The target was a DUF1722 domain-containing protein: MIRTNRLEMARNVYAIINRYHEPGNHRRSLRKVWQHYVYPIYPMSLRTMMELLRIAREHQSPGEIPPGLYPLFEEWDKKRTPYTI

The starting antibody Fv, numbered sequentially along each chain, was: VH: EVHLQQSGPELVKPGASVKMSCKTSGYTSTFYVIHWMKQSHGKSLEWIGGIIPSLRVSTYNQKFKVRATLTVGRSSSTAYMDLRSLTSEDSAVYYCVRHEFGGDYETFVWGAGTTVTVSS VL: DIVLTQSPGSLTVSLGQRATISCRASESVNGKRYSYLHWYQQKPGQSPKLLIYRASNLAFGIPARFNGSGSGTDFALTINPVEADDVATYFCQQTYSTPYTFGGGTKLEIK

Predicted structure:
């Protein structure tokens, strides 16, 4: 049985991955997105994150990052990846 | 349980700057946003901007971007707002707000406010 | 910017009656799953206190006589029954997009 707090965290992690992960983009690989966007919010191992993604997918209830926070995450992305702009 | 401690009132002349502080206390987990809000006497609230202390990234309401700067101290437990080139229209109460969220919850905890009075 | 229009600007009710305050957004504040519209209570000399988050969710420690409803652009706060402690100004706030914006407020009074 999954505790409510763990399911909510899994949903949020899934939302972060869905927003920022780009398969085939080295700078937006799953490991990079974990390192740069997931870990600062939810400190966890990459293995733990992969388990949470499985849980979120199995419950068909993806989380949602409040859209009003996207500008802050975009500023974080600029700070960490100045490779093109 | 989470408590925000804001710096005391400021009385300043037009053209001056103020730097106010917001210290979080109480045991907390790791991720939150600090927003700053302005409330002129008896009026509605305006959002100035927000900062993620652990990441040291900020964004601003365009209305305030030229005159406001959000920073955090070395420990990340104290956030600061520096407001420059003050006029009488800047006389207000300024709140810091701790913002936390989860999948199906959000919380906003407000400090008591810092009163800024700009006198001629 | 998303403009929030509250009505009425002030409201006078008797103890035990129902009070309803509306908030209309100039554009939708719906994310994928939630409306990012919140309600606050503010008493004179105090900071705002969160009552309702994401349109309809009761904040921690808030009595069940406070109820939020609506989605998209049209929202309401209902207080039923109104008690003496409810004399305050009430604000809606959207956090769907920056800049975050607030309604103009509704002053609730008891006659």
């Amino acid at each position: 049985m999954i505790r409510t707090n763990r399911l909510e965290m899994a949903r949020n992690v899934y939302a972060i991955i869905n927003r920022y992960h780009e398969p085939g983009n080295h700078r937006r690989s799953l490991r990079k997105v974990w390192q740069h966007y997931v870990y600062p919010i939810y400190p966890m191992s990459l293995r733990t994150m992969m388990e949470l993604l499985r849980i979120a997918r199995e419950h068909q209830s993806p989380g949602e990052i409040p859209p009003g926070l996207y500008p802050l995450f975009e500023e974080w992305d600029k700070k960490r990846t100045p490779y093109t702009i | 349980e989470v408590h925000l401690q804001q710096s005391g009132p400021e009385l300043v002349k037009p053209g001056a700057s103020v730097k106010m502080s917001c210290k979080t206390s109480g045991y907390t987990s790791t991720f939150y946003v600090i927003h700053w809000m302005k409330q002129s006497h008896g009026k509605s609230l305006e959002w100035i901007g927000g900062i993620i202390p652990s990441l040291r990234v900020s964004t601003y309401n365009q209305k305030f971007k030229v005159r406001a700067t959000l920073t955090v101290g070395r420990s990340s437990s104290t956030a600061y707002m520096d407001l420059r080139s003050l006029t009488s229209e800047d006389s207000a109460v300024y709140y810091c707000v701790r913002h936390e969220f989860g999948g199906d919850y959000e919380t906003f905890v407000w400090g008591a406010g810092t009163t800024v009075t700009v006198s001629s | 910017d998303i403009v929030l229009t509250q009505s009425p600007g002030s409201l006078t009710v008797s103890l035990g009656q129902r009070a309803t305050i509306s908030c209309r957004a100039s554009e939708s504040v719906n994310g994928k799953r939630y409306s990012y519209l919140h309600w606050y209570q503010q008493k004179p000399g105090q900071s705002p206190k969160l009552l309702i988050y994401r349109a309809s969710n009761l904040a921690f420690g808030i009595p069940a006589r406070f109820n939020g409803s609506g989605s998209g652009t049209d929202f309401a706060l209902t207080i039923n029954p109104v008690e003496a402690d409810d004399v305050a100004t009430y604000f809606c706030q959207q956090t769907y997009s920056t800049p975050y914006t607030f309604g103009g407020g509704t002053k609730l009074e008891i006659k």

All structures and changes in binding described here were predicted by computation, not measured.

## Mutant 1

Tyrosine in place of heavy Phe31, with arginine in place of heavy Ile51, left predicted affinity essentially unchanged. The new ring kept target Ile41 and exchanged target Phe73 for Tyr42, apparently an even trade, while heavy position 51 still only grazed target Leu72. The starting design remained the template.

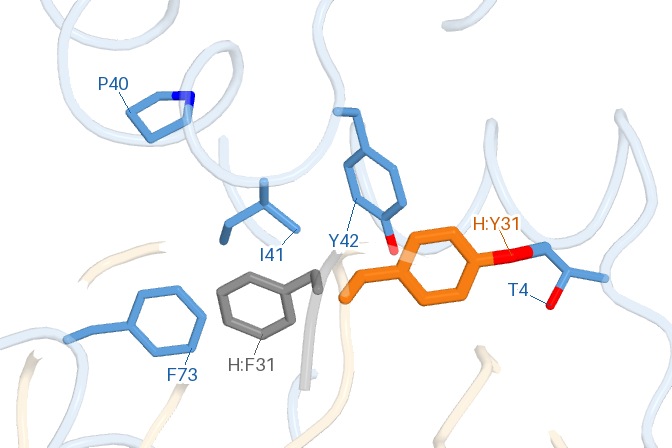
Tyrosine (orange) in place of heavy Phe31 (gray), near target Ile41, Tyr42 and Phe73 (blue). These views use one predicted model apiece and draw its polar contacts as dashes; the discussion ignores those that don't recur across predictions.

## Mutant 2

Methionine in place of light Arg33 and serine in place of light Thr98 made no appreciable difference to predicted binding. Methionine gave up a hydrogen bond to the backbone of target Pro62 but removed a positive charge near target Arg11, perhaps in compensation. Its backbone still bonded to target Glu64, and the serine remained peripheral. Neither was kept.

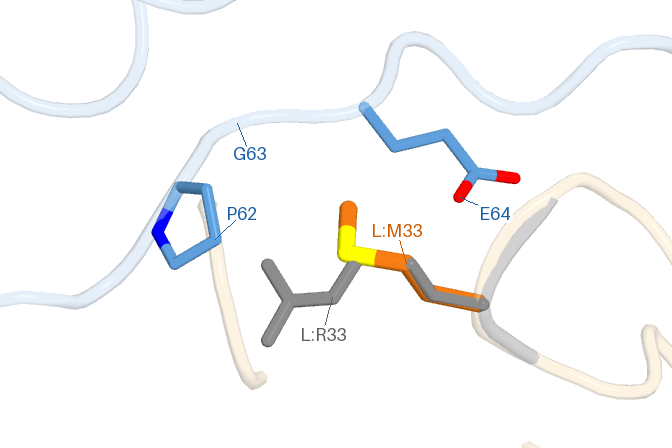
Methionine in place of light Arg33, near target Pro62 and Glu64, with the old binder overlaid on the new pose.

## Mutant 3

With lysine in place of heavy Gly102 and phenylalanine in place of light Arg33, predicted affinity held steady. The lysine reached target Glu8, and the ring lay against target Pro62 and Glu64, preserving the backbone bond to the latter. The added packing brought no evident benefit, and the template stood.

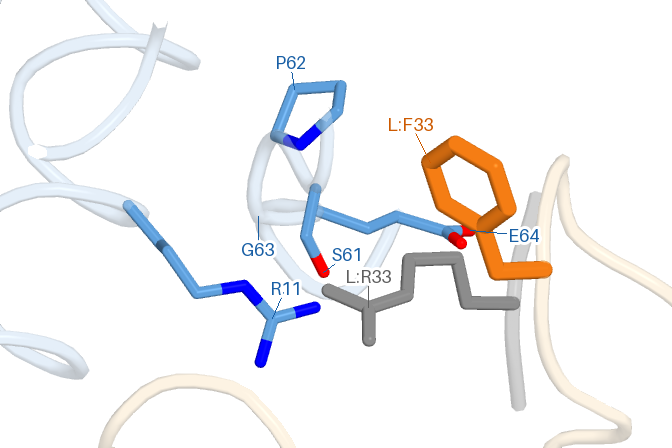
Phenylalanine in place of light Arg33, beside target Pro62 and Glu64.

## Mutant 4

Aspartate in place of heavy Glu106 and lysine in place of light Arg33 were together predicted to be neutral, and were set aside. The pose shifted, and either heavy-chain acid only brushed target Pro66. Lysine retained just the backbone bond to target Glu64, suggesting that the main chain mattered more here than the side chain.

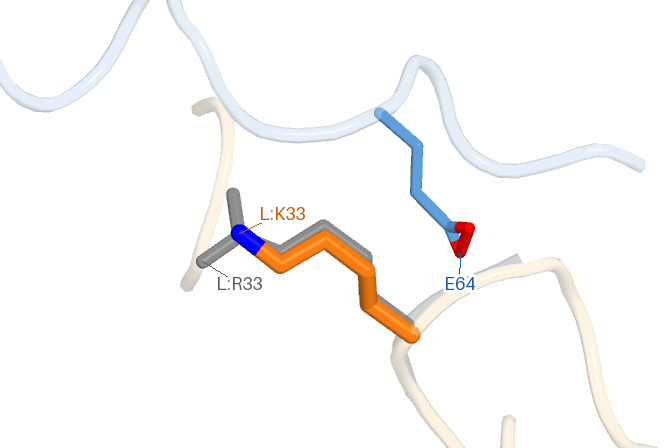
Lysine in place of light Arg33, near target Glu64, with the old binder overlaid on the new pose.

## Mutant 5

Phenylalanine in place of heavy Ile52, with alanine in place of heavy Ser58, gave a large predicted gain. Isoleucine had packed only against target Leu72, whereas the ring spanned target Ile41, Leu72 and Phe73. Nearby, heavy Phe31 left target Phe73 for Asn12 and Ile16, and heavy Thr30 bonded to the backbone of target Ile41.

Since heavy position 58 made little contact before or after, fuller coverage of the hydrophobic patch was the likelier cause, though it was not isolated. This mutant became the template.

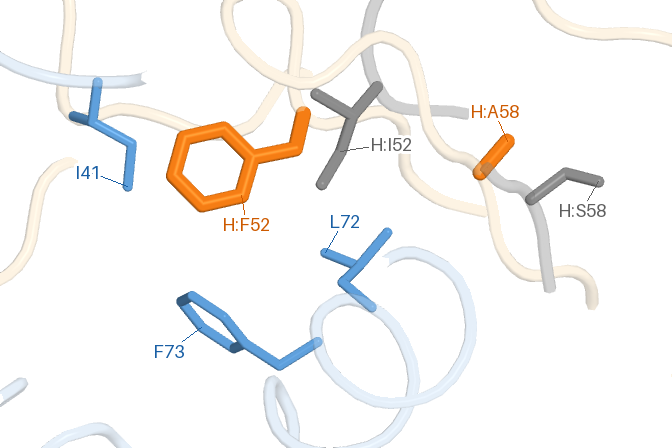
Phenylalanine in place of heavy Ile52 and alanine in place of heavy Ser58, with target Ile41, Leu72 and Phe73.

## Mutant 6

Asparagine in place of heavy Val57 and aspartate in place of light Gly31 were predicted to destabilize the complex severely. No reliable pose emerged. The valine had nestled among target Leu72, Glu75, Trp76 and Lys79, where a polar amide might fit poorly, but losing the flexible glycine near target Pro67 could also have contributed.

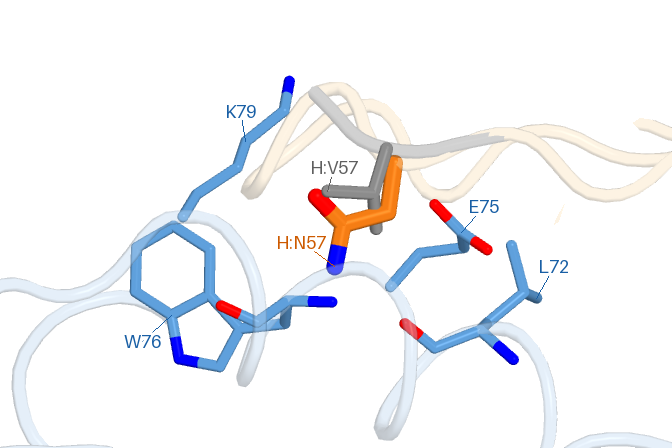
Asparagine in place of heavy Val57, overlaid on the earlier pose with target Leu72, Glu75, Trp76 and Lys79.

## Mutant 7

Aspartate in place of heavy Glu100 and valine in place of light Thr98 produced no clear predicted change. Neither acid engaged the target consistently. Valine rested on target Pro71, which threonine had only skimmed, but the template was retained.

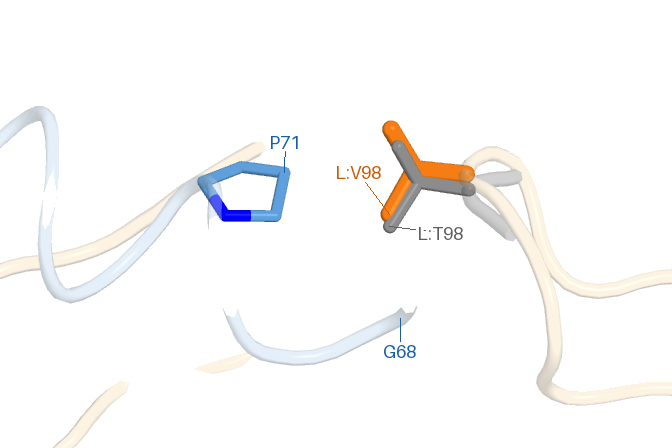
Valine in place of light Thr98, near target Gly68 and Pro71.

## Mutant 8

Alanine in place of heavy Phe52, with leucine in place of heavy Val57, was expected to reduce affinity sharply. Alanine kept target Leu72 but could not reach Ile41 or Phe73, and the neighboring contacts gained in mutant 5 disappeared. Leucine held target Trp76 and Lys79 while losing Leu72 and Glu75. The result supported a role for the ring, although both mutations thinned the packing.

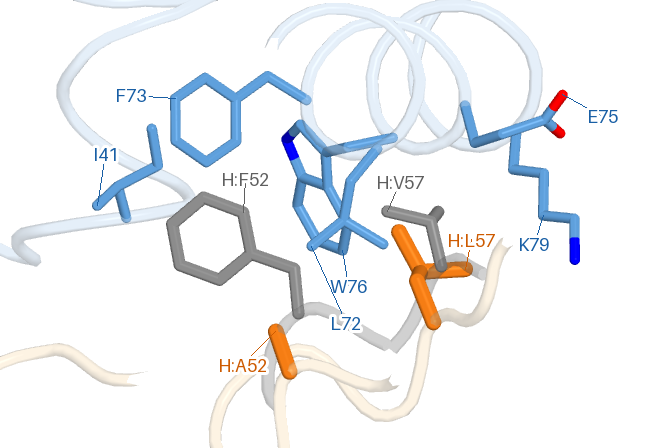
Alanine in place of heavy Phe52 and leucine in place of heavy Val57, with target Ile41, Leu72, Phe73 and Trp76.

## Mutant 9

Glycine in place of heavy Leu55 and histidine in place of heavy Arg56 brought a large predicted loss. Leucine had covered target Pro40, Ile41, Phe73 and Trp76, and glycine had no side chain to do so. Histidine preserved the backbone bond to target Lys79, making the lost hydrophobic packing the more plausible explanation.

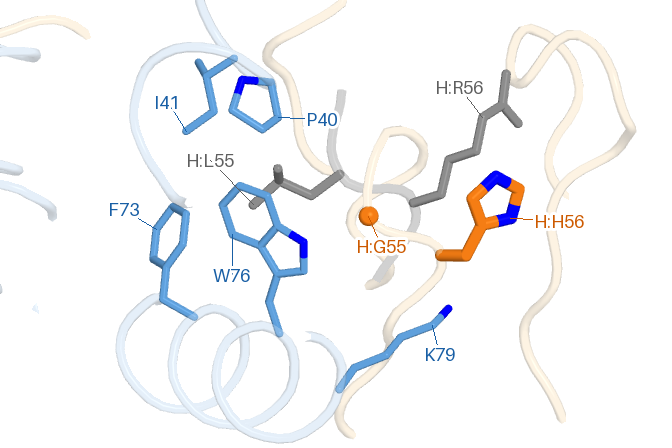
Glycine in place of heavy Leu55 and histidine in place of heavy Arg56, with target Pro40, Ile41, Trp76 and Lys79.

## Mutant 10

Valine in place of heavy Gly102, with glutamine in place of light Tyr36, was predicted to destabilize the complex greatly. The mutant could not be placed with confidence. Tyrosine had combined a hydrogen bond to target Glu64 with packing on Pro66 and Pro67, a dual role that glutamine would probably fill poorly. Branched valine might also have strained the heavy-chain loop near target Asn12.

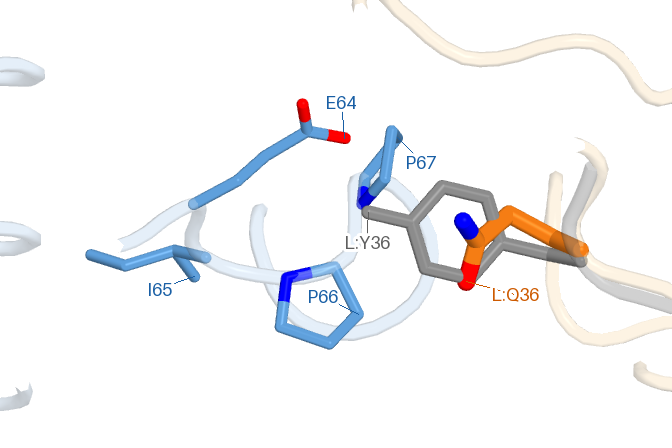
Glutamine in place of light Tyr36, overlaid on the earlier pose with target Glu64, Pro66 and Pro67.

## Mutant 11

Glutamine in place of heavy His99 and arginine in place of light Tyr100 were expected to enhance affinity. Glutamine packed against target Leu69 as histidine had, while arginine surrendered the tyrosine's packing and hydrogen bond at target Gly68. These contacts did not explain the gain. It may have arisen indirectly, since heavy Phe101 acquired packing and a backbone bond with target Asn12, and heavy Phe31 regained target Phe73. Both mutations entered the template.

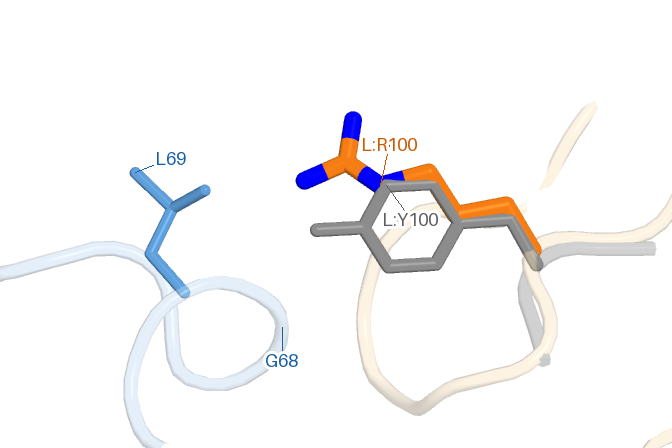
Arginine in place of light Tyr100, near target Gly68 and Leu69.

## Mutant 12

A predicted loss followed from glutamate in place of heavy Gln99 and isoleucine in place of light Lys32. Glutamate still touched target Leu69, but a charge was probably less welcome beside that nonpolar side chain than histidine or glutamine had been. Light position 32 also lost its backbone bond to target Glu64, so either mutation could have been responsible.

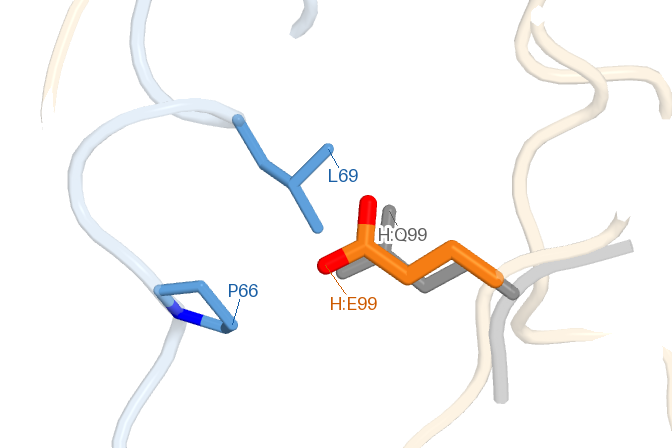
Glutamate in place of heavy Gln99, near target Pro66 and Leu69.

## Mutant 13

Tryptophan in place of heavy Tyr27 and phenylalanine in place of heavy Leu55 were expected to reduce affinity markedly. Tryptophan lost the tyrosine's hydrogen bond and packing with target Asn5. The new phenylalanine missed target Phe73, and heavy Phe52 lost target Ile41, possibly through crowding between the rings.

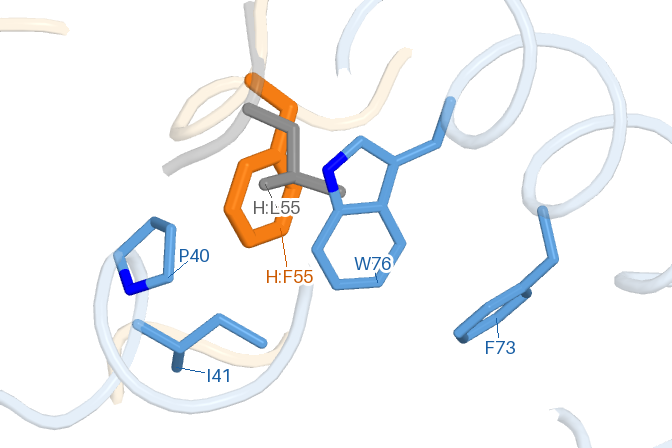
Phenylalanine in place of heavy Leu55, among target Pro40, Ile41, Phe73 and Trp76.

## Mutant 14

Phenylalanine in place of both heavy Leu55 and heavy Tyr105 led to a large predicted loss. The first ring kept all the leucine's partners and added target Tyr37, while the second newly touched target Glu8. However, heavy Tyr27 lost its bond to target Asn5, and heavy Phe101 its packing on target Asn12. With mutants 9 and 13, this suggested that heavy position 55 needed leucine's particular size and shape, although it was never varied alone.

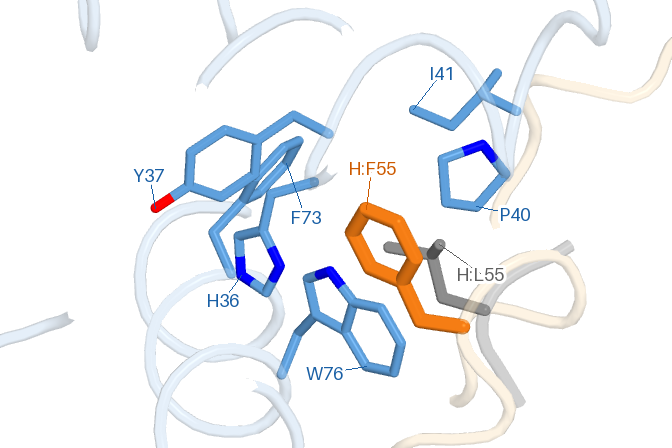
Phenylalanine in place of heavy Leu55, with target Tyr37, Pro40, Ile41, Phe73 and Trp76.

## Mutant 15

Leucine in place of heavy Ser29, with serine in place of heavy Tyr105, was predicted to destabilize the complex substantially. Neither original residue had a persistent target contact, and the new serine even bonded to target Glu8. Heavy Phe31 slipped off target Ile16, but the contacts hardly accounted for so large an effect.

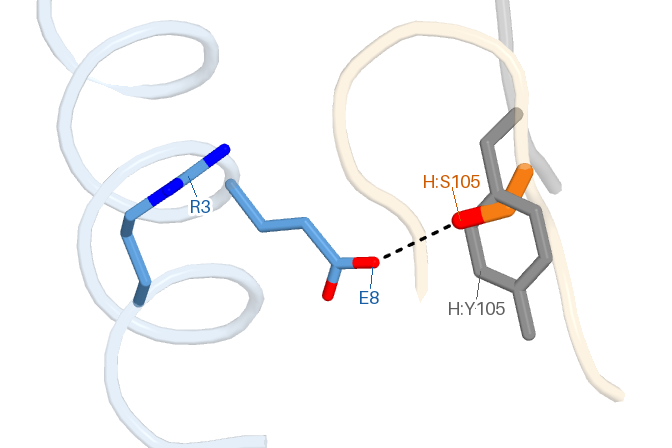
Serine in place of heavy Tyr105, near target Arg3 and Glu8.

## Mutant 16

Glycine in place of heavy Ser54 and aspartate in place of heavy Glu106 caused a steep predicted loss. Their marginal contacts, with target Pro40 and Ile41 and with target Pro66 respectively, vanished. The pose shifted, breaking the bonds from heavy Tyr27 to target Asn5 and from heavy Thr30 to target Ile41. The aspartate had been tolerated in mutant 4, on an earlier template, which tentatively implicated a loop loosened by glycine.

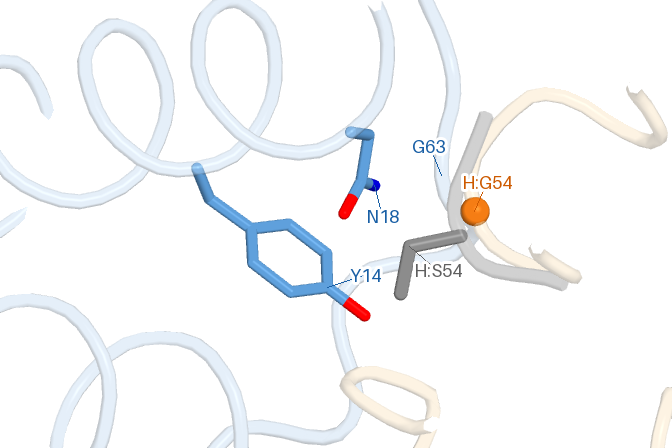
Glycine in place of heavy Ser54, with target Tyr14, Asn18 and Gly63 and the old binder overlaid on the new pose.

## Mutant 17

Serine in place of light Arg33 and arginine in place of light Tyr36 were expected to reduce affinity drastically. No dependable pose was found. Light position 33 had accepted several other residues, whereas both mutants lacking light Tyr36 fared badly. Arginine might pair with target Glu64, but probably could not replace a flat ring against target Pro66 and Pro67.

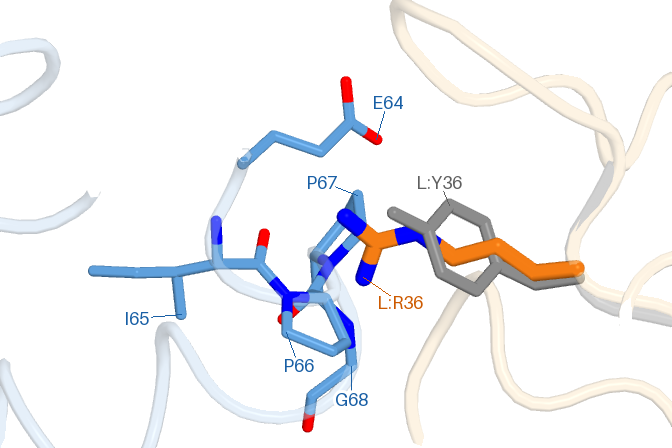
Arginine in place of light Tyr36, overlaid on the earlier pose with target Glu64, Pro66 and Pro67.

## What the predictions favored

Mutant 11 was the best design, with a confidently modelled interface and a large predicted gain over the start. It carried phenylalanine in place of heavy Ile52, alanine in place of heavy Ser58, glutamine in place of heavy His99 and arginine in place of light Tyr100.

Its sequence was: VH: EVHLQQSGPELVKPGASVKMSCKTSGYTSTFYVIHWMKQSHGKSLEWIGGIFPSLRVATYNQKFKVRATLTVGRSSSTAYMDLRSLTSEDSAVYYCVRQEFGGDYETFVWGAGTTVTVSS VL: DIVLTQSPGSLTVSLGQRATISCRASESVNGKRYSYLHWYQQKPGQSPKLLIYRASNLAFGIPARFNGSGSGTDFALTINPVEADDVATYFCQQTYSTPRTFGGGTKLEIK

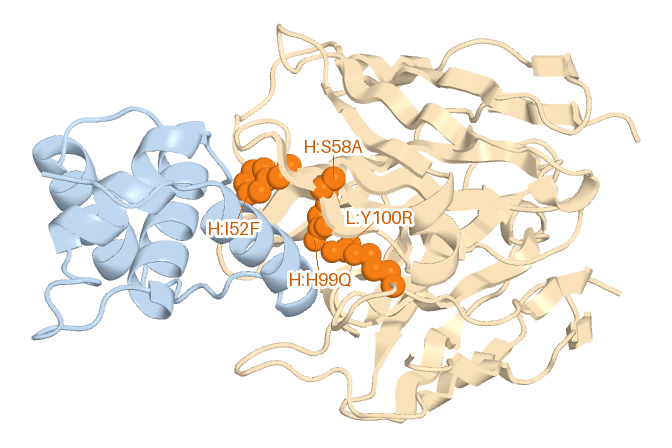
The final complex, with the target pale blue, the binder pale orange and side chains differing from the start as orange spheres.

The predictions favored close nonpolar coverage of target Pro40, Ile41, Leu72, Phe73 and Trp76, supplied by aromatic rings at heavy positions 31 and 52, leucine at 55 and valine at 57. They also favored an uncharged residue at heavy position 99 beside target Leu69, heavy Phe101 against target Asn12, and heavy Tyr27 bonded to target Asn5. On the light chain, Tyr36 appeared to anchor target Glu64, Pro66 and Pro67, while positions 33 and 98 allowed some variety.

Because mutations came in pairs, individual preferences remained inferences. The changes to avoid, on these predictions, were shrinking heavy Phe52, resizing heavy Leu55, and replacing heavy Val57, heavy Tyr105 or light Tyr36. Extra contacts alone were no assurance of a predicted gain.